# Reading an antibody interface on a Streptomyces DUF4326 protein

An aspartate sits on a loop of our target, its negative charge flanked by an arginine and a tryptophan. The target is a DUF4326 domain-containing protein from Streptomyces, and the site also takes in a neighbouring helix and a loop tyrosine. The binder is an antibody Fv.

Target sequence: MTSPPARVQRARIKGQPGMPPGAVYVGRPTRWGSPFTVAGAIDNGYAETPEQARAVCTTVFRSWLRGNRDWWMGPKADATRERILAGLPELRGRDLACWCPLPAEGETDHCHAAVLLEIANQPDKQA

Starting design: VH: QVQLVQSGAEVKKPGASVKVSCKAFGYTFTKYNMHWVRQAPGQGLEWVGWIIIKEDRTNYAQKFQGRVTMTRDTSISTAYMELSRLRSDDTAVYYCARTLRLKRAAAIWGQGTMVTVSS VL: DIQMTQSPSSVSASVGDRVTIACRASESISNSLNWYQQRPGKAPQLLIYAASTLESGVPSRFSGSGSGTDFTLTINSLQPEDFATYYCQQYLLFPLTFGGGTKLEIK

Structure prediction before any mutation:
């Protein structure tokens, strides 16, 4: 019996990928990377700490994937969202890796990879 | 002495349109943005949308998209909200509200304009 | 959309009491939260922005706390003019959304 797909943290291990075999790295510069950065959130006054910034960026990324254009609009933004959504089947059932720290047990995972994990593994019922 | 003064109460029939004005006093009109918020009788506050005064650029809540238009005339320091195809559940007090300068937070509110929609 | 859930919907209290009002966001909004007071027949007034910063002229008996998803407005030593309806509002993402309100009534 295989475990459900999970968000994993990529580690810096000499000579190694730093993540389990079969996990997909979804950070930059891959197509899965979030356009909303911790540095950007702090620099523009939406957050004061990296922890707050990760939470903000995660909320904005989820909203943006659902079609919200508040933080980023235009043809380039729409095309980027479309490419990510079109690639979600490649992520289904796979562990997803990012550099972000893992949350403590029972706490919310403030990482764009957690958003991708959630959306890619939703039941496949289309209207 | 910062103040927003709105146009007077309106009574409309279903299907009509209403245009509410909001004249600004005591500050540089183009340096701040304007929200429109409504409140049905006995109900809570509902955001309708906002306008970036300097850029004449708007964002509306989805439920009003296609029925609301927000404009402004910077020569007379006045913002406008027009709501079309009125129905009875549009009966509410409509407020304009100016932002704090660097935030989206509404800080200075007009007195409100009662719009009543009845047959 | 970010939904704002406010509790309680009403509270009865006496002058001099301490009252707390809770507001929860459906997703993290960091500190992008306002508190408004609305007296009967009047426009709302901004009390607190950025979750905890008092607007100019607001009495120090009002305080705000919280970050992320859970926020609290506290009124220490209620005064007669504090009997009103209170609203929280998030301003991180459009559409901007309000809590359902808390009506504070005199006991």
């Amino acid at each position: 019996m295989t475990s459900p797909p999970a968000r994993v943290q990529r580690a810096r291990i000499k000579g190694q990928p730093g993540m389990p075999p079969g996990a997909v790295y979804v950070g930059r510069p891959t197509r899965w990377g979030s356009p909303f950065t911790v540095a950007g959130a702090i620099d523009n006054g939406y957050a004061e700490t990296p922890e707050q910034a990760r939470a903000v960026c995660t909320t904005v990324f989820r909203s943006w994937l659902r079609g919200n254009r508040d933080w980023w609009m235009g043809p380039k933004a729409d095309a980027t969202r479309e490419r990510i959504l079109a690639g979600l089947p490649e992520l289904r059932g796979r562990d997803l890796a990012c550099w972000c720290p893992l949350p403590a047990e029972g706490e919310t995972d403030h990482c764009h990879a957690a958003v991708l994990l959630e959306i890619a593994n939703q039941p496949d019922k289309q209207a | 002495q910062v103040q927003l003064v709105q146009s007077g109460a309106e009574v409309k029939k279903p299907g009509a349109s209403v245009k509410v004005s909001c004249k600004a006093f005591g500050y540089t009109f183009t340096k701040y943005n304007m929200h429109w918020v409504r409140q049905a009788p006995g109900q809570g506050l509902e955001w309708v949308g906002w306008i970036i005064i300097k850029e004449d650029r708007t964002n509306y809540a989805q439920k009003f998209q296609g029925r609301v238009t927000m404009t402004r005339d910077t020569s007379i320091s006045t913002a406008y909200m027009e709501l079309s195809r009125l129905r009875s559940d549009d009966t509410a007090v409509y407020y304009c509200a100016r932002t704090l300068r660097l935030k989206r937070a509404a800080a200075i509110w007009g007195q409100g304009t009662m719009v009543t929609v009845s047959s | 959309d970010i939904q704002m859930t406010q509790s309680p919907s009403s509270v009865s209290a006496s002058v001099g009491d301490r009252v707390t009002i809770a507001c929860r966001a459906s997703e993290s909004i960091s500190n992008s939260l306002n508190w408004y007071q609305q007296r009967p027949g009047k426009a709302p007034q901004l009390l607190i922005y950025a979750a905890s910063t008092l607007e100019s002229g607001v009495p120090s008996r009002f305080s705000g706390s919280g970050s992320g998803t859970d926020f609290t407005l506290t009124i220490n030593s209620l005064q007669p003019e504090d009997f009103a309806t209170y609203y929280c509002q998030q301003y991180l993402l459009f559409p901007l959304t309000f809590g359902g309100g808390t009506k504070l009534e005199i006991k």

Every structure and binding effect here comes from computation, not measurement. Binder residues carry H: or L: for the heavy or light chain, target residues have no prefix, and numbering runs sequentially along each chain.

At the start, H:R104 forms a salt bridge with that aspartate, D70, while L:E27 pairs with R62 and R66. Light-chain positions 92 to 94 span the helix and the D70 loop. Each variant is compared with the reference, the best design so far.

## The light-chain loops along the helix

What happens if CDR-L3 takes L:L93F and L:P95L together? The variant is a far poorer predicted binder. In the reference, L:L93 rests against V60 and D70, while L:P95 makes no lasting target contact. The variant cannot be placed reliably, and either the larger ring or the loss of a loop-stiffening proline could be responsible.

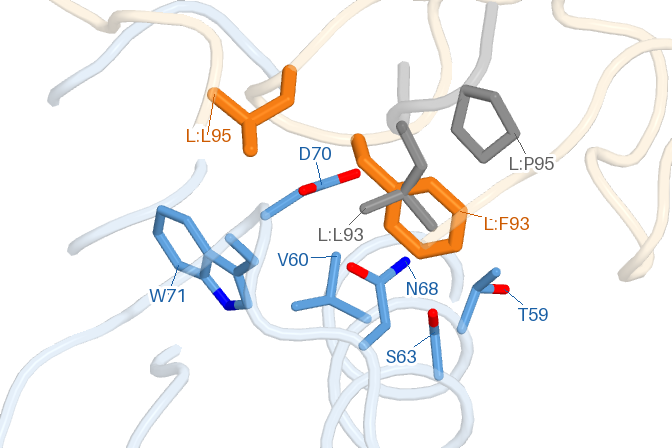
L:L93F and L:P95L near V60, S63 and D70, with old side chains in gray, new ones in orange and target residues in blue. Here and below, any dashes link polar atoms that lie close in one sampled model; a bond that most other predictions lack is treated as absent in the text.

What about L:L93H alone? This too gives a far poorer predicted binder, with no dependable pose. Changing this leucine is therefore enough to do harm, perhaps because a flat, polar ring fits poorly against V60.

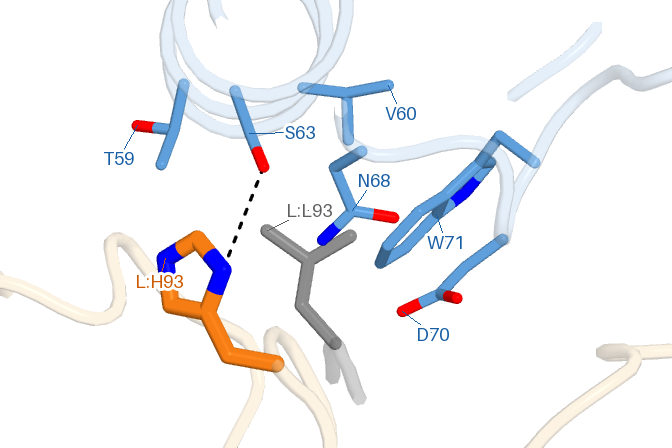
L:L93H with T59, V60, S63 and D70.

Over in CDR-L1, how does L:S28R fare? It makes a much poorer predicted binder. The serine has a backbone hydrogen bond to T59, whereas the arginine variant's placement is uncertain. Plausibly, a positive charge is unwelcome next to L:E27 and its partners R62 and R66.

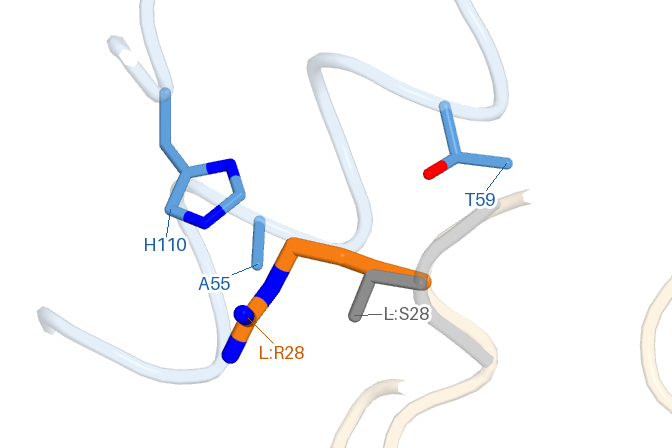
L:S28R laid onto the reference pose, beside A55, T59 and H110.

And L:S28L, at the same spot? The variant is about as good a predicted binder as the reference, which remains the starting design. Leucine keeps the backbone bond to T59 and also leans on H110. There seems to be room for a larger neutral side chain, although the added contact brings no clear gain.

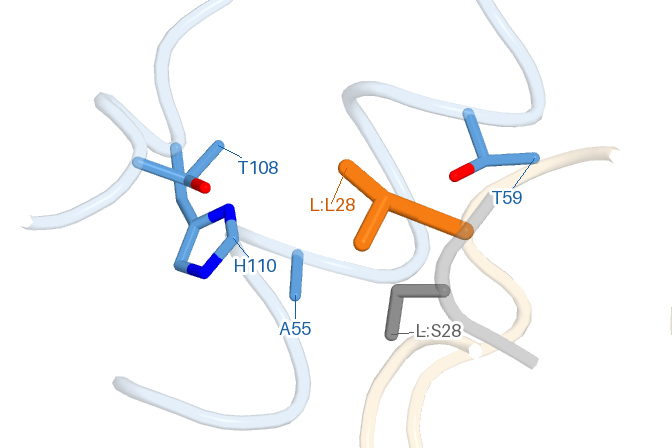
L:S28L with A55, T59, T108 and H110.

## Around the D70 loop

What does H:R104Y do in CDR-H3? A poorer predicted binder results. Arginine offers D70 a complementary charge that tyrosine cannot supply. That is the likely cost, though the variant's pose is too uncertain to show where the ring goes.

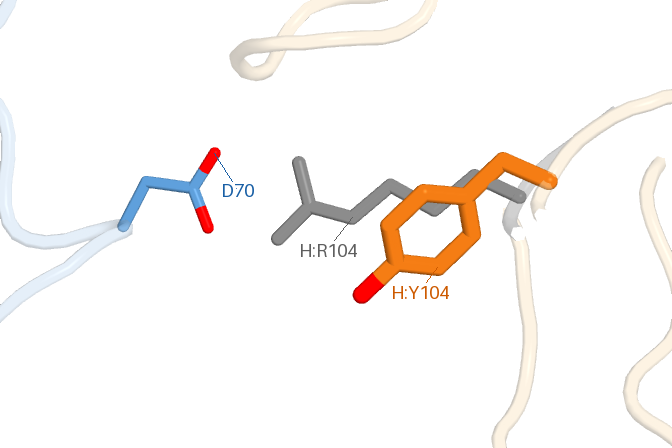
H:R104Y laid onto the reference pose, beside D70.

Suppose CDR-L3 takes L:F94A: what then? This is a better predicted binder, and it becomes the reference. Alanine keeps the backbone hydrogen bonds to N68 and D70 and still lies against D70, so the phenyl ring appears unnecessary for those contacts. Elsewhere, H:R57 now meets M73. Removing bulk may let the Fv settle more comfortably.

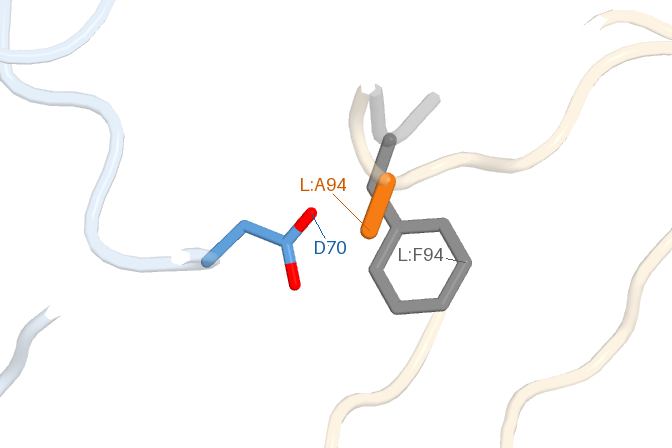
L:F94A next to D70.

With that alanine carried forward, what follows from L:L92H? We get a far poorer predicted binder. The leucine nestles among Y46, V56, T59 and W71, with a backbone hydrogen bond to W71. No trustworthy pose emerges for histidine, whose polar nitrogens probably suit this largely nonpolar patch badly.

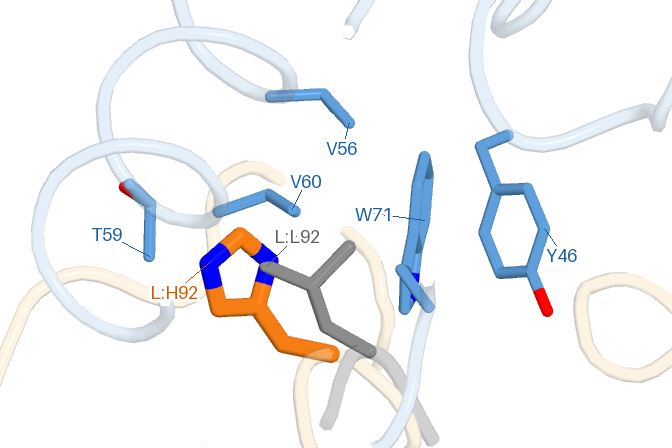
L:L92H laid onto the reference pose, among Y46, V56, T59, V60 and W71.

How do H:R104Y and L:A94G behave together? The pair yields a poorer predicted binder. In this reference, H:R104 both bridges to D70 and hydrogen-bonds to Y46, but tyrosine only grazes Y46. Glycine retains the backbone bond to D70 while losing the bond to N68 and the packing against D70. L:S30 gains contact with V56, evidently too little to compensate, and we cannot apportion the loss between the mutations.

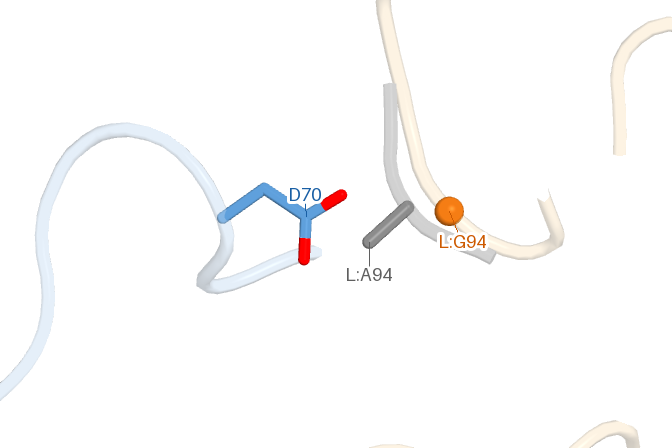
L:A94G next to D70.

What if L:L93G removes that position's side chain altogether? The variant is a much poorer predicted binder and has no reliable placement. The reference leucine now lies along T59, V60 and S63. Glycine cannot cover that helical surface, and its flexibility may also loosen CDR-L3.

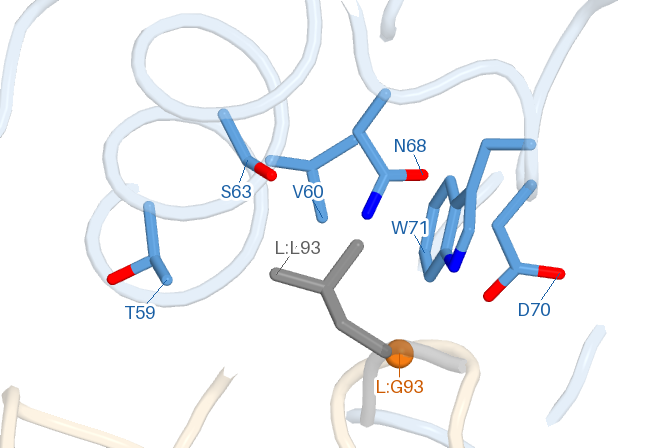
L:L93G laid onto the reference pose, near T59, V60 and S63.

Back in CDR-H3, where does H:R104M lead? To a far poorer predicted binder. Methionine settles against G45, giving up arginine's links to Y46 and D70, and L:A94 stops pressing against D70. A long, flexible chain apparently cannot stand in for a charged group that donates hydrogen bonds.

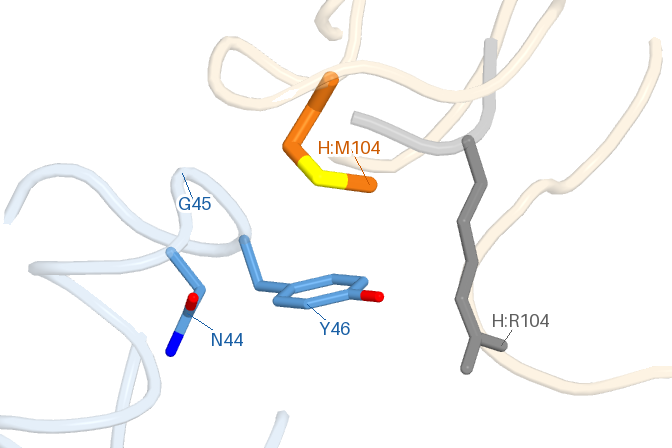
H:R104M near N44, G45 and Y46, with the reference binder laid onto the variant's pose.

## The helix face and its flanking loops

What does L:S30V change in CDR-L1? It produces a better predicted binder, our new reference. Serine only brushes Q52 and V56, whereas valine fits against Q52, A55 and V56. Its branched, nonpolar side chain probably fills space along the helix that serine leaves open.

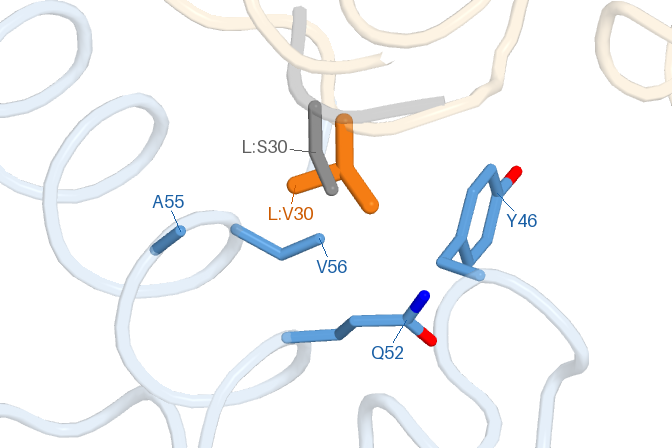
L:S30V with Y46, Q52, A55 and V56.

Keeping the valine, what should we expect of H:R104G? The result is a poorer predicted binder. Glycine scarcely reaches Y46 and has no salt bridge to D70. The surroundings rearrange: H:N59 hydrogen-bonds to D70, and H:K103 and L:Y91 lean on Y46. Meanwhile, H:K103 loses its bond to the G45 backbone, L:E27 its bridge to R62, and L:S28 its backbone bond to T59. The contacts do not explain why glycine costs less than methionine.

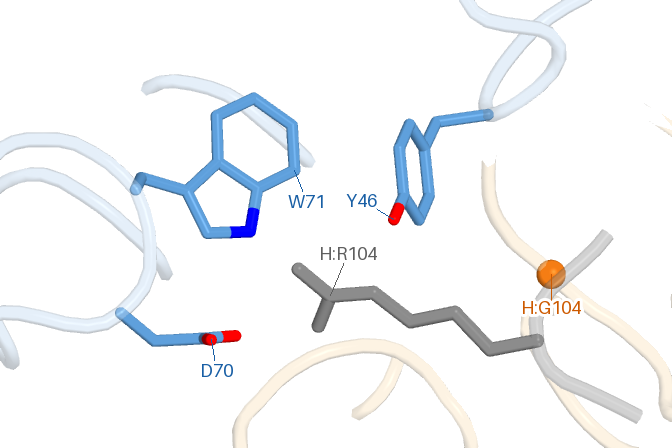
H:R104G with Y46, D70 and W71.

What comes of pairing H:N59Y in CDR-H2 with L:S28M? Together they make a better predicted binder, and both enter the reference. Where asparagine hardly meets D70, tyrosine lies against R69 and D70. Methionine preserves the backbone bond to T59 and adds contact with A55 and H110. L:Y91 also gains Y46 and L:L92 gains V60, though L:E27 loses its bridge to R62. Broader packing may explain the gain, but neither mutation is tested alone.

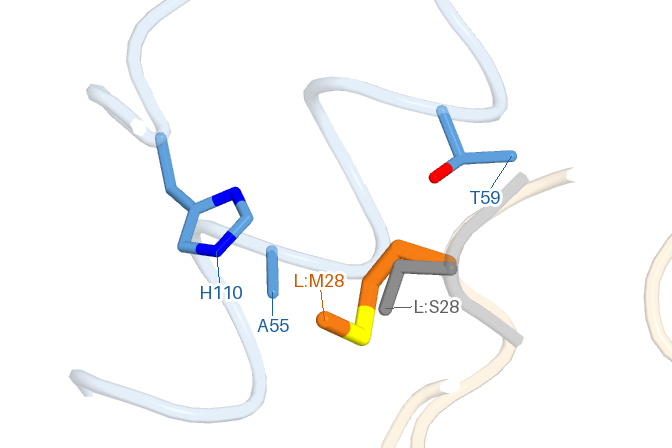
L:S28M with A55, T59 and H110.

Further along CDR-L1, how does L:S32L turn out? It leaves us with a poorer predicted binder. Leucine makes firm contact with Y46, which serine merely skims, but L:Y91 and L:L92 both lose their hold on that ring. The new side chain seems to compete with its own neighbours.

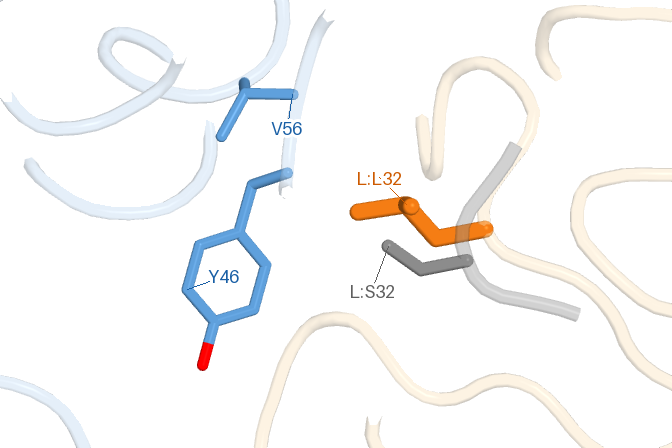
L:S32L beside Y46 and V56.

And what of L:L92D in CDR-L3? A far poorer predicted binder emerges. The reference leucine touches Y46, V56, T59 and V60 and has its backbone bond to W71, while the aspartate variant cannot be positioned with confidence. Burying a carboxylate there would probably strip away its water without offering a compensating charge.

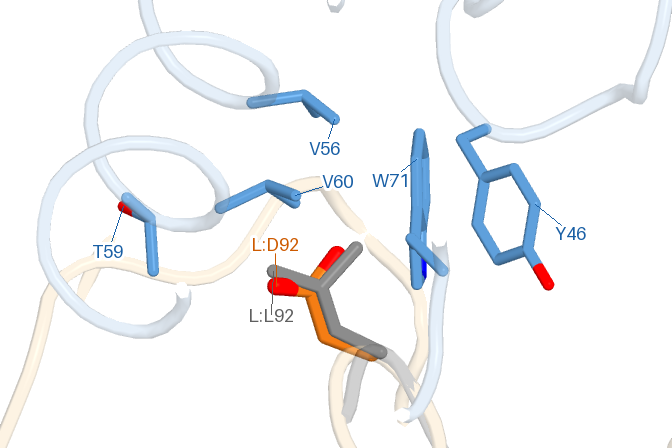
L:L92D laid onto the reference pose, among Y46, V56, T59, V60 and W71.

## The interface as a whole

The best design of the series carries H:N59Y, L:S28M, L:S30V and L:F94A. It is a far better predicted binder than the start, and its interface is modelled with confidence.

Final design: VH: QVQLVQSGAEVKKPGASVKVSCKAFGYTFTKYNMHWVRQAPGQGLEWVGWIIIKEDRTYYAQKFQGRVTMTRDTSISTAYMELSRLRSDDTAVYYCARTLRLKRAAAIWGQGTMVTVSS VL: DIQMTQSPSSVSASVGDRVTIACRASEMIVNSLNWYQQRPGKAPQLLIYAASTLESGVPSRFSGSGSGTDFTLTINSLQPEDFATYYCQQYLLAPLTFGGGTKLEIK

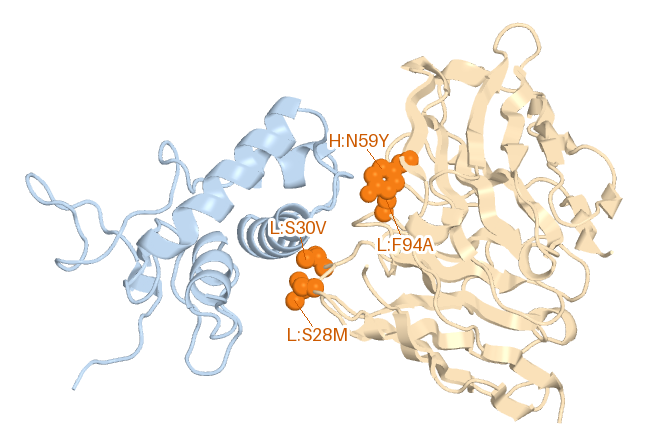
The final complex, with the target in pale blue, the binder in pale orange and side chains that differ from the start as orange spheres.

So what does this target want? At the centre, the predictions favor leucines: L:L92 against Y46, V56, T59 and V60, and L:L93 against V60 and S63. Around them they favor complementary charges, with H:R104 reaching D70 and also bonding to Y46, and L:E27 paired with R66. Backbone hydrogen bonds to G45, T59, N68, D70 and W71 complete the frame.

At the edges, the predictions prefer a small alanine at L:94 and a compact nonpolar valine at L:30, with tyrosine at H:59 and methionine at L:28 supported only as a pair. They argue against polar or charged residues at L:92, rings or glycine at L:93, arginine at L:28, uncharged replacements for H:R104, and bulk at L:32 that displaces CDR-L3 from Y46.